# A helical minibinder on ssDNA binding protein

The surface this binder covers on ssDNA binding protein consists of a helix, neighboring strands and the chain's C-terminal end. It mixes hydrophobic side chains with serines and charged groups, and the 68-residue minibinder meets it with helices 3 and 4.

Target: MNKITITNASREFTEVEQYLMTMDAGIISMKDVADGESIPVDAYLEYKDTKNDGTEAELLSIITVDGKVYSTQSATFKSSLKSIHELMHGKPYAIVKRSGETKAGRAFVDCGLDVNSVK

Starting binder: EDLERLFREFARVPGGRAERRARRRVVRFLRRRGLSRRRARLALRIYRRSGAPPSTYLNLLRWILANQ

Here is the predicted structure of the unmutated complex.
């Protein structure tokens, strides 16, 4: 069984919410989200997932206003999301899924503010 | 002193010393209207990465100021 260590959160989460955001089989990887898709963000959770062999992953999960959960290991995505969340200061917003490329041509996951989601 | 004028100047200037000066003016305006320096800076960084037209983003800035 993997060990989950919560490292940061945008709000308090119940134990059930923590399970849904870290271990649930229904969590959607941001890699599987189409570019341009708009995601209505409620909150986010950052955590470390330590496997039995000691391998660690550092993840961020988003829970949407309608209860879907997305996850990513992308540092760029995490930075972008946290900046947008801070800017919006508790007001409703959505993000748009984006992809970028490294100099080596590797794709990476990112997001931007869905400017049209703010009224 | 008009947010639209200051922001459109920032949007027009792509980089360098002129951009830094234009950014500072927009940030100062936003701070006088109650935004923290950090949120004001974030707003302009997010704009650069958004790809949104200046007129569309200006509406967002006005909304943020009205809904602090």
């Amino acid at each position: 069984m993997n060990k989950i260590t919560i490292t940061n959160a945008s709000r308090e989460f119940t134990e059930v919410e923590q399970y849904l955001m870290t271990m649930d089989a229904g969590i959607i990887s941001m890699k599987d989200v189409a570019d341009g898709e708009s995601i209505p963000v409620d909150a986010y959770l950052e955590y470390k997932d330590t496997k039995n062999d000691g391998t660690e992953a550092e993840l961020l999960s988003i829970i949407t206003v309608d209860g879907k959960v997305y996850s990513t290991q992308s540092a760029t995505f995490k930075s972008s999301l946290k900046s947008i969340h801070e800017l919006m200061h508790g007001k409703p917003y959505a993000i748009v899924k984006r992809s970028g490329e490294t100099k080596a041509g590797r794709a990476f996951v990112d997001c931007g503010l869905d400017v049209n989601s703010v009224k | 002193e008009d947010l639209e004028r200051l922001f459109r100047e920032f949007a027009r200037v792509p980089g360098g010393r002129a951009e830094r000066r234009a950014r500072r003016r927009v940030v100062r305006f936003l701070r006088r209207r109650g935004l923290s320096r950090r949120r004001a800076r974030l707003a302009l960084r997010i704009y650069r990465r958004s790809g949104a037209p200046p007129s569309t983003y200006l509406n967002l800035l006005r909304w943020i100021l009205a809904n602090q």

Every structure and outcome here is a computed view of the interface, not a laboratory measurement. Each candidate mutates the parent sequence, meaning the best binder so far, and is compared with it.

## Helix 3 against the target helix

With I46→L, predicted binding weakens. Isoleucine in helix 3 touches target S83, I84, L87 and L113, whereas leucine loses L113. Binder T56 picks up target V115 and binder L60 picks up L113, apparently without compensating. The isomers differ mainly in shape, so branching near the backbone may suit this spot.

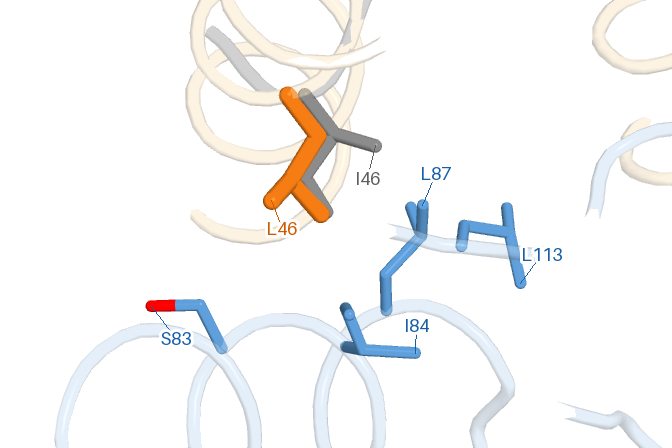
I46→L beside target S83, I84, L87 and L113, with the old side chain gray, the new one orange and target residues blue. Each close-up shows one of several predicted models, with close polar atoms joined by dashes; the text goes by what most predictions agree on, which may be fewer bonds.

Against the parent sequence, L42→Y + I46→F sharply lowers predicted affinity. Binder L42 had rested against target S83 and E86, a helical turn from I46, but the binder can no longer be placed reliably. Two aromatic rings may be too bulky here, though neither is tested alone.

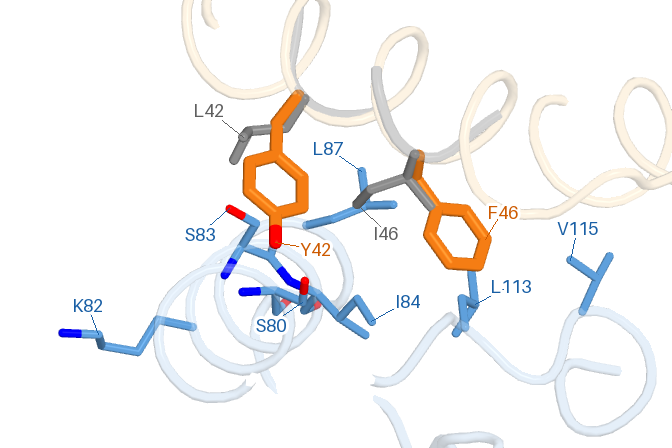
L42→Y + I46→F laid onto the earlier pose, near target S83, I84, L87 and L113.

The sequence containing R38→E + A43→N is predicted to bind far more loosely. In the parent's helix 3, R38 forms a salt bridge with target E86, and A43 touches target L87. The candidate has no dependable pose. Charge repulsion and a polar amide beside leucine are both plausible causes.

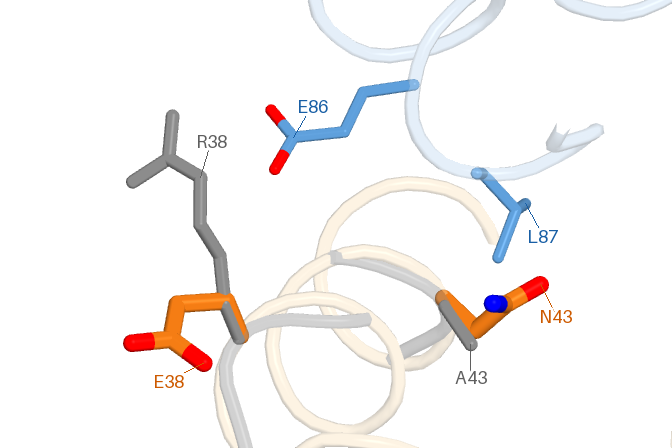
R38→E + A43→N laid onto the earlier pose, with target E86 and L87.

## Helices 3 and 4 across the site

For the binder carrying I46→V + N59→R, modelled association is favored over the parent sequence. Valine, branched near the backbone like isoleucine, keeps the same target partners. In helix 4, N59 had no steady contact, while the longer arginine hydrogen-bonds to target N116 and the backbone of V115. Binder R39 also settles against target L87, and binder T56 against V115. Either mutation could account for the gain, and both carry forward.

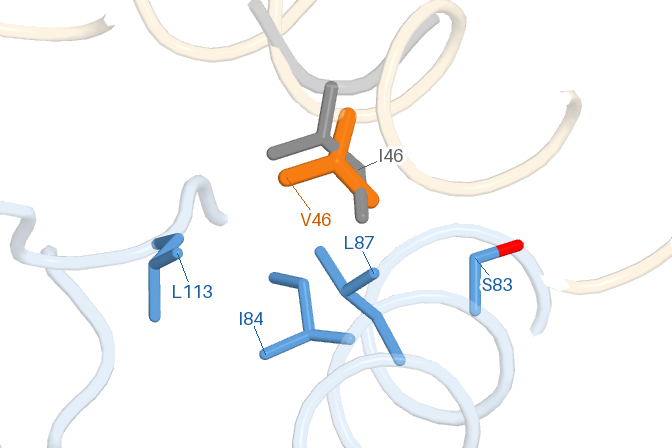
I46→V among target S83, I84, L87 and L113.

Predicted binding with S50→V + I64→R worsens greatly. Binder S50, at the end of helix 3, had only grazed target R98, L113 and V115, while I64 in helix 4 lay against target L87. No trustworthy arrangement emerges. Putting a charge against leucine may be costly, as may losing serine's small, polar side chain.

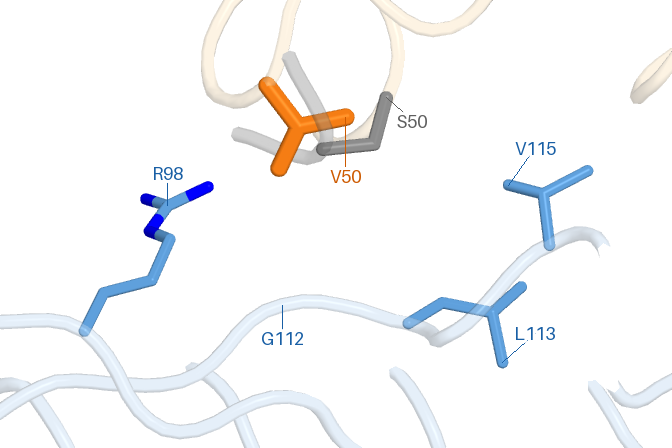
S50→V laid onto the earlier pose, near target R98, G112, L113 and V115.

When R39→H + R49→A enters the parent sequence, computed binding is much weakened. Binder R39 had touched target L87 and H89 and hydrogen-bonded to the L87 backbone. Farther along helix 3, R49 had bonded to target S80, R98 and D110. The new placement is uncertain, but shorter side chains probably cannot reach all these partners.

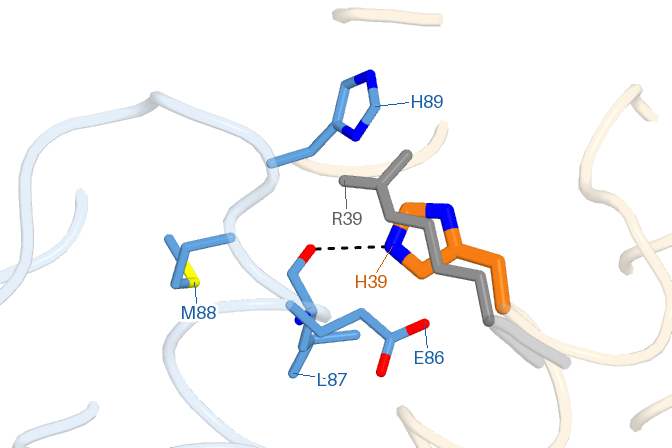
R39→H beside target E86, L87, M88 and H89.

## Around target L87 and V115

With V46→R, predicted binding weakens sharply. Valine had nestled among target S83, I84, L87 and L113, and the arginine variant finds no convincing fit. This mostly hydrophobic pocket likely has neither room for a long side chain nor a partner for its charge.

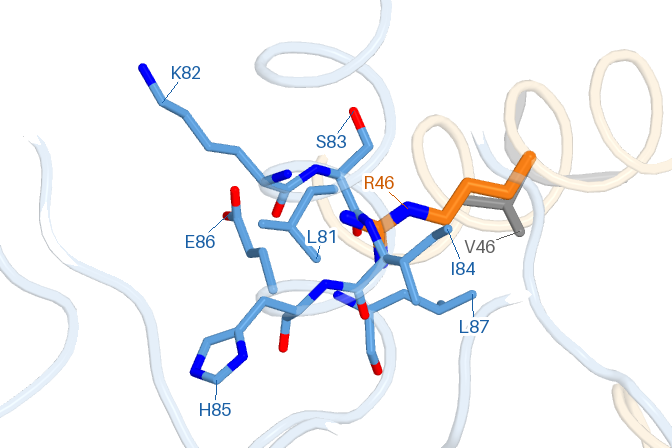
V46→R laid onto the earlier pose, along target residues L81 through L87.

With the parent sequence as the baseline, L42→I leaves predicted affinity about level. Isoleucine keeps leucine's contacts with target S83 and E86 and adds L87. An extra contact need not mean a better interface, and L42 stays.

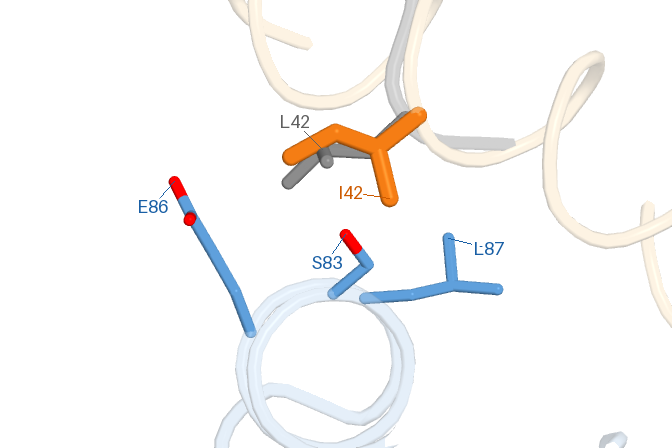
L42→I next to target S83, E86 and L87.

The sequence containing A43→I + T56→A is expected to bind much more loosely. Binder A43 had just brushed target L87, and T56 in helix 4 had leaned on target V115. Without a reliable pose, crowding at position 43 and lost packing at 56 both remain possible explanations.

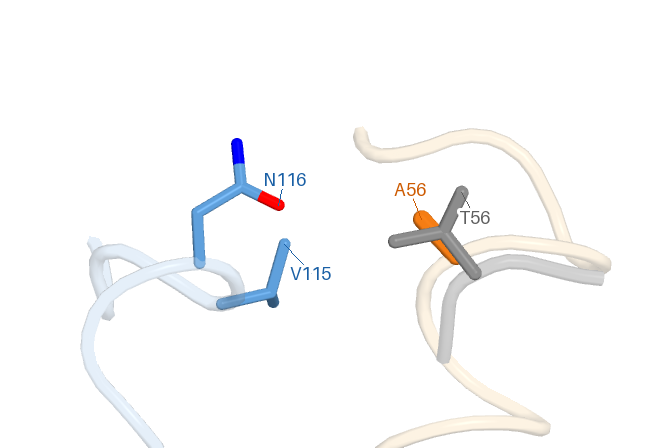
T56→A near target V115 and N116.

For the binder carrying Y57→F, modelled association is strongly disfavored. This helix 4 ring touches target V115 with or without its hydroxyl, although binder L60 loses its own contact with V115. That modest change does not readily explain so large a drop.

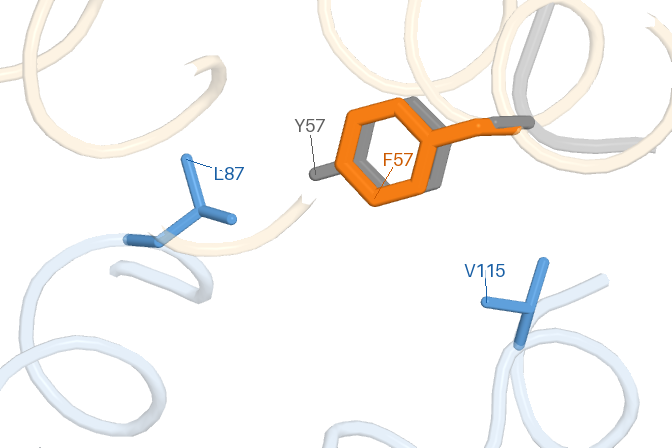
Y57→F with target L87 and V115.

Computed binding with L42→M worsens greatly. Leucine's contacts with target S83 and E86 give way to an uncertain placement of the binder. Since isoleucine is tolerated, this position may need a compact, branched side chain, with hydrophobicity alone being insufficient.

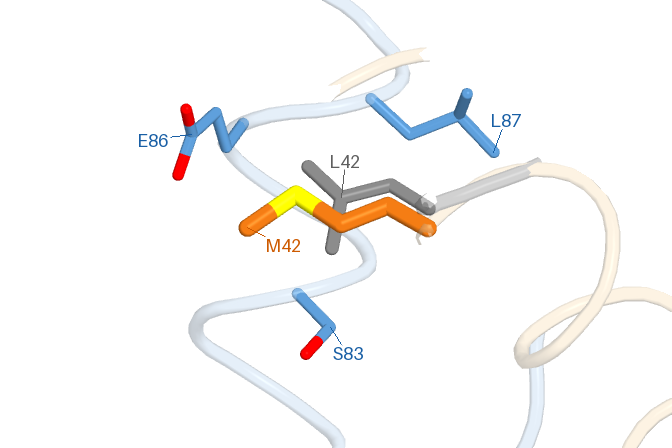
L42→M beside target S83, E86 and L87.

## The polar rim

When R39→L + R59→L is introduced, predicted binding is severely weakened. Both binder arginines had hydrogen-bonded to the target backbone, R39 at L87 and R59 at V115. Leucine side chains cannot make such bonds, which may be why no clear binding mode appears. The two effects cannot be separated.

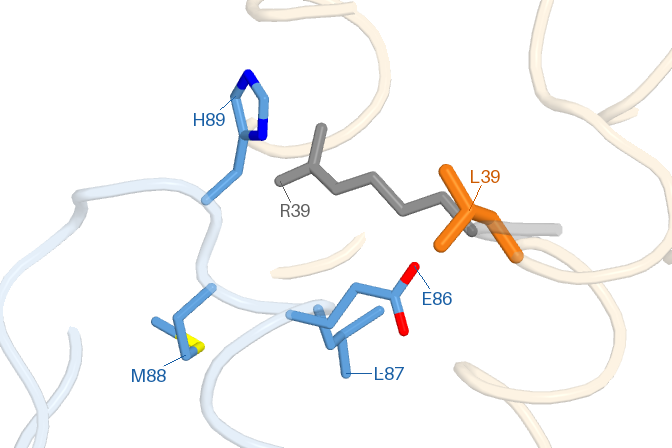
R39→L near target E86, L87, M88 and H89.

With R45→K + I64→V, predicted binding improves greatly. In helix 3, R45 had only skimmed target S83, whereas lysine hydrogen-bonds to it. Binder V64 preserves the hydrophobic contact with target L87, while the backbone of binder N67 loses its bond to target K91. The new hydrogen bond, the smaller side chain at 64, or both may help. The pair joins the parent sequence.

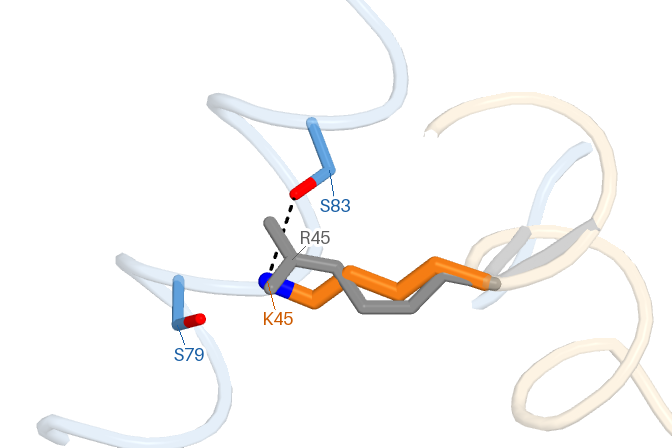
R45→K with target S79 and S83.

Against this updated parent, R49→K raises predicted affinity. Here arginine, near the end of helix 3, had hydrogen-bonded to target S79 and S80 and, through its own backbone, to R98. Lysine keeps S80, drops the others and forms a salt bridge with target D110. Arginine also reached D110 in an earlier parent, so the advantage may lie in how comfortably lysine fits. K49 carries forward.

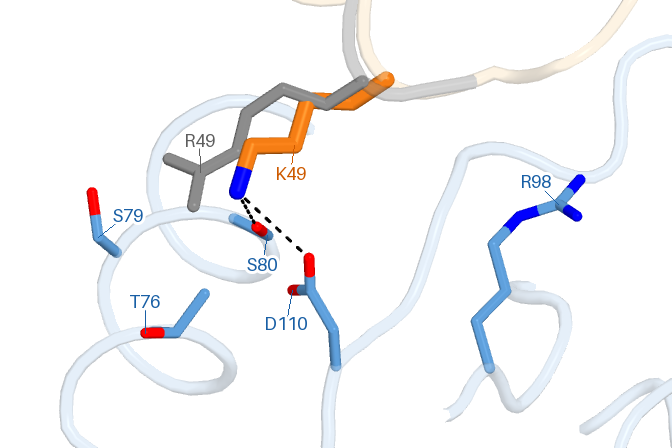
R49→K among target T76, S79, S80, R98 and D110.

The sequence containing S50→Q + Y57→M is modelled as binding far more loosely. Binder position 50 trades its backbone bond to target R98 for contacts with G112 and L113, including a hydrogen bond to the L113 backbone. Meanwhile, binder M57 lacks tyrosine's contact with target V115, and binder V46 loses target S83 and I84. The new contacts at the edge may come at the expense of central packing.

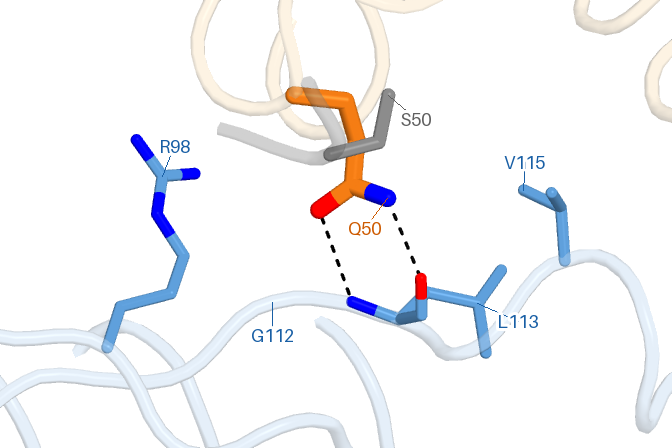
S50→Q beside target R98, G112, L113 and V115.

For the binder carrying R38→S + R59→T, predicted association is strongly disfavored. Binder R38 had formed a salt bridge with target E86, and binder R59 had bonded to the target backbone at V115 and V118. Neither replacement makes a lasting contact, suggesting that polarity is not enough without reach or charge.

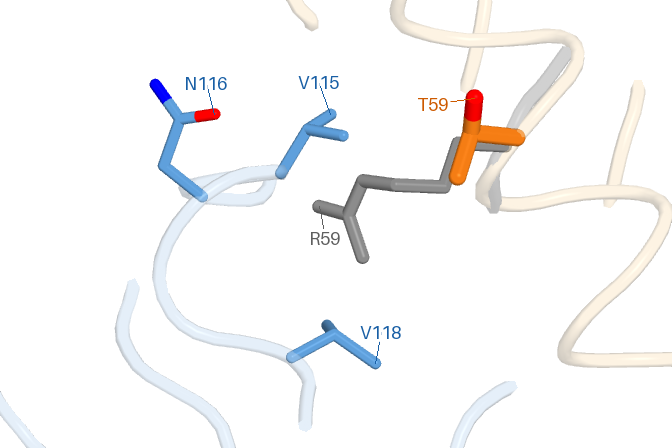
R59→T near target V115, N116 and V118.

## The whole interface

The best design carries R45→K + I46→V + R49→K + N59→R + I64→V. It is predicted to bind far better than the starting binder, with a confidently modelled interface.

Final binder: EDLERLFREFARVPGGRAERRARRRVVRFLRRRGLSRRRARLALKVYRKSGAPPSTYLRLLRWVLANQ

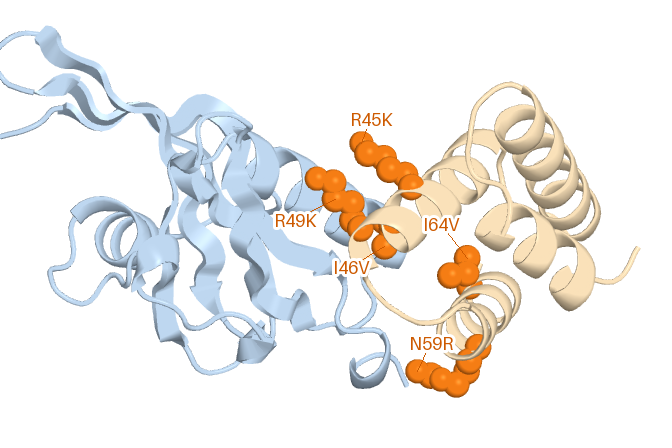
The final complex, with the target pale blue, the binder pale orange and side chains that differ from the start as orange spheres.

At the center, the predictions favor compact, branched hydrophobic side chains on the binder: valine at 46 against target I84, L87 and L113, leucine or isoleucine at 42, and valine at 64 against target L87. Binder T56, Y57, L60 and W63 extend the packing across target M88, L113, V115 and V118, with tyrosine preferred over phenylalanine at 57.

Around that center, they favor long, positively charged hydrogen-bond donors. Binder R38 and K49 pair with target E86 and D110, binder K45 reaches target S83, and binder R39 and R59 hold the target backbone. Among these, only K49 is tested on its own.

The predictions argue against leucine or arginine at binder position 46 and methionine at 42. Less directly, paired mutations suggest avoiding aromatics at 42 and 46, larger residues at 43 and 50, a charge at 64, and short replacements for the basic residues along the rim.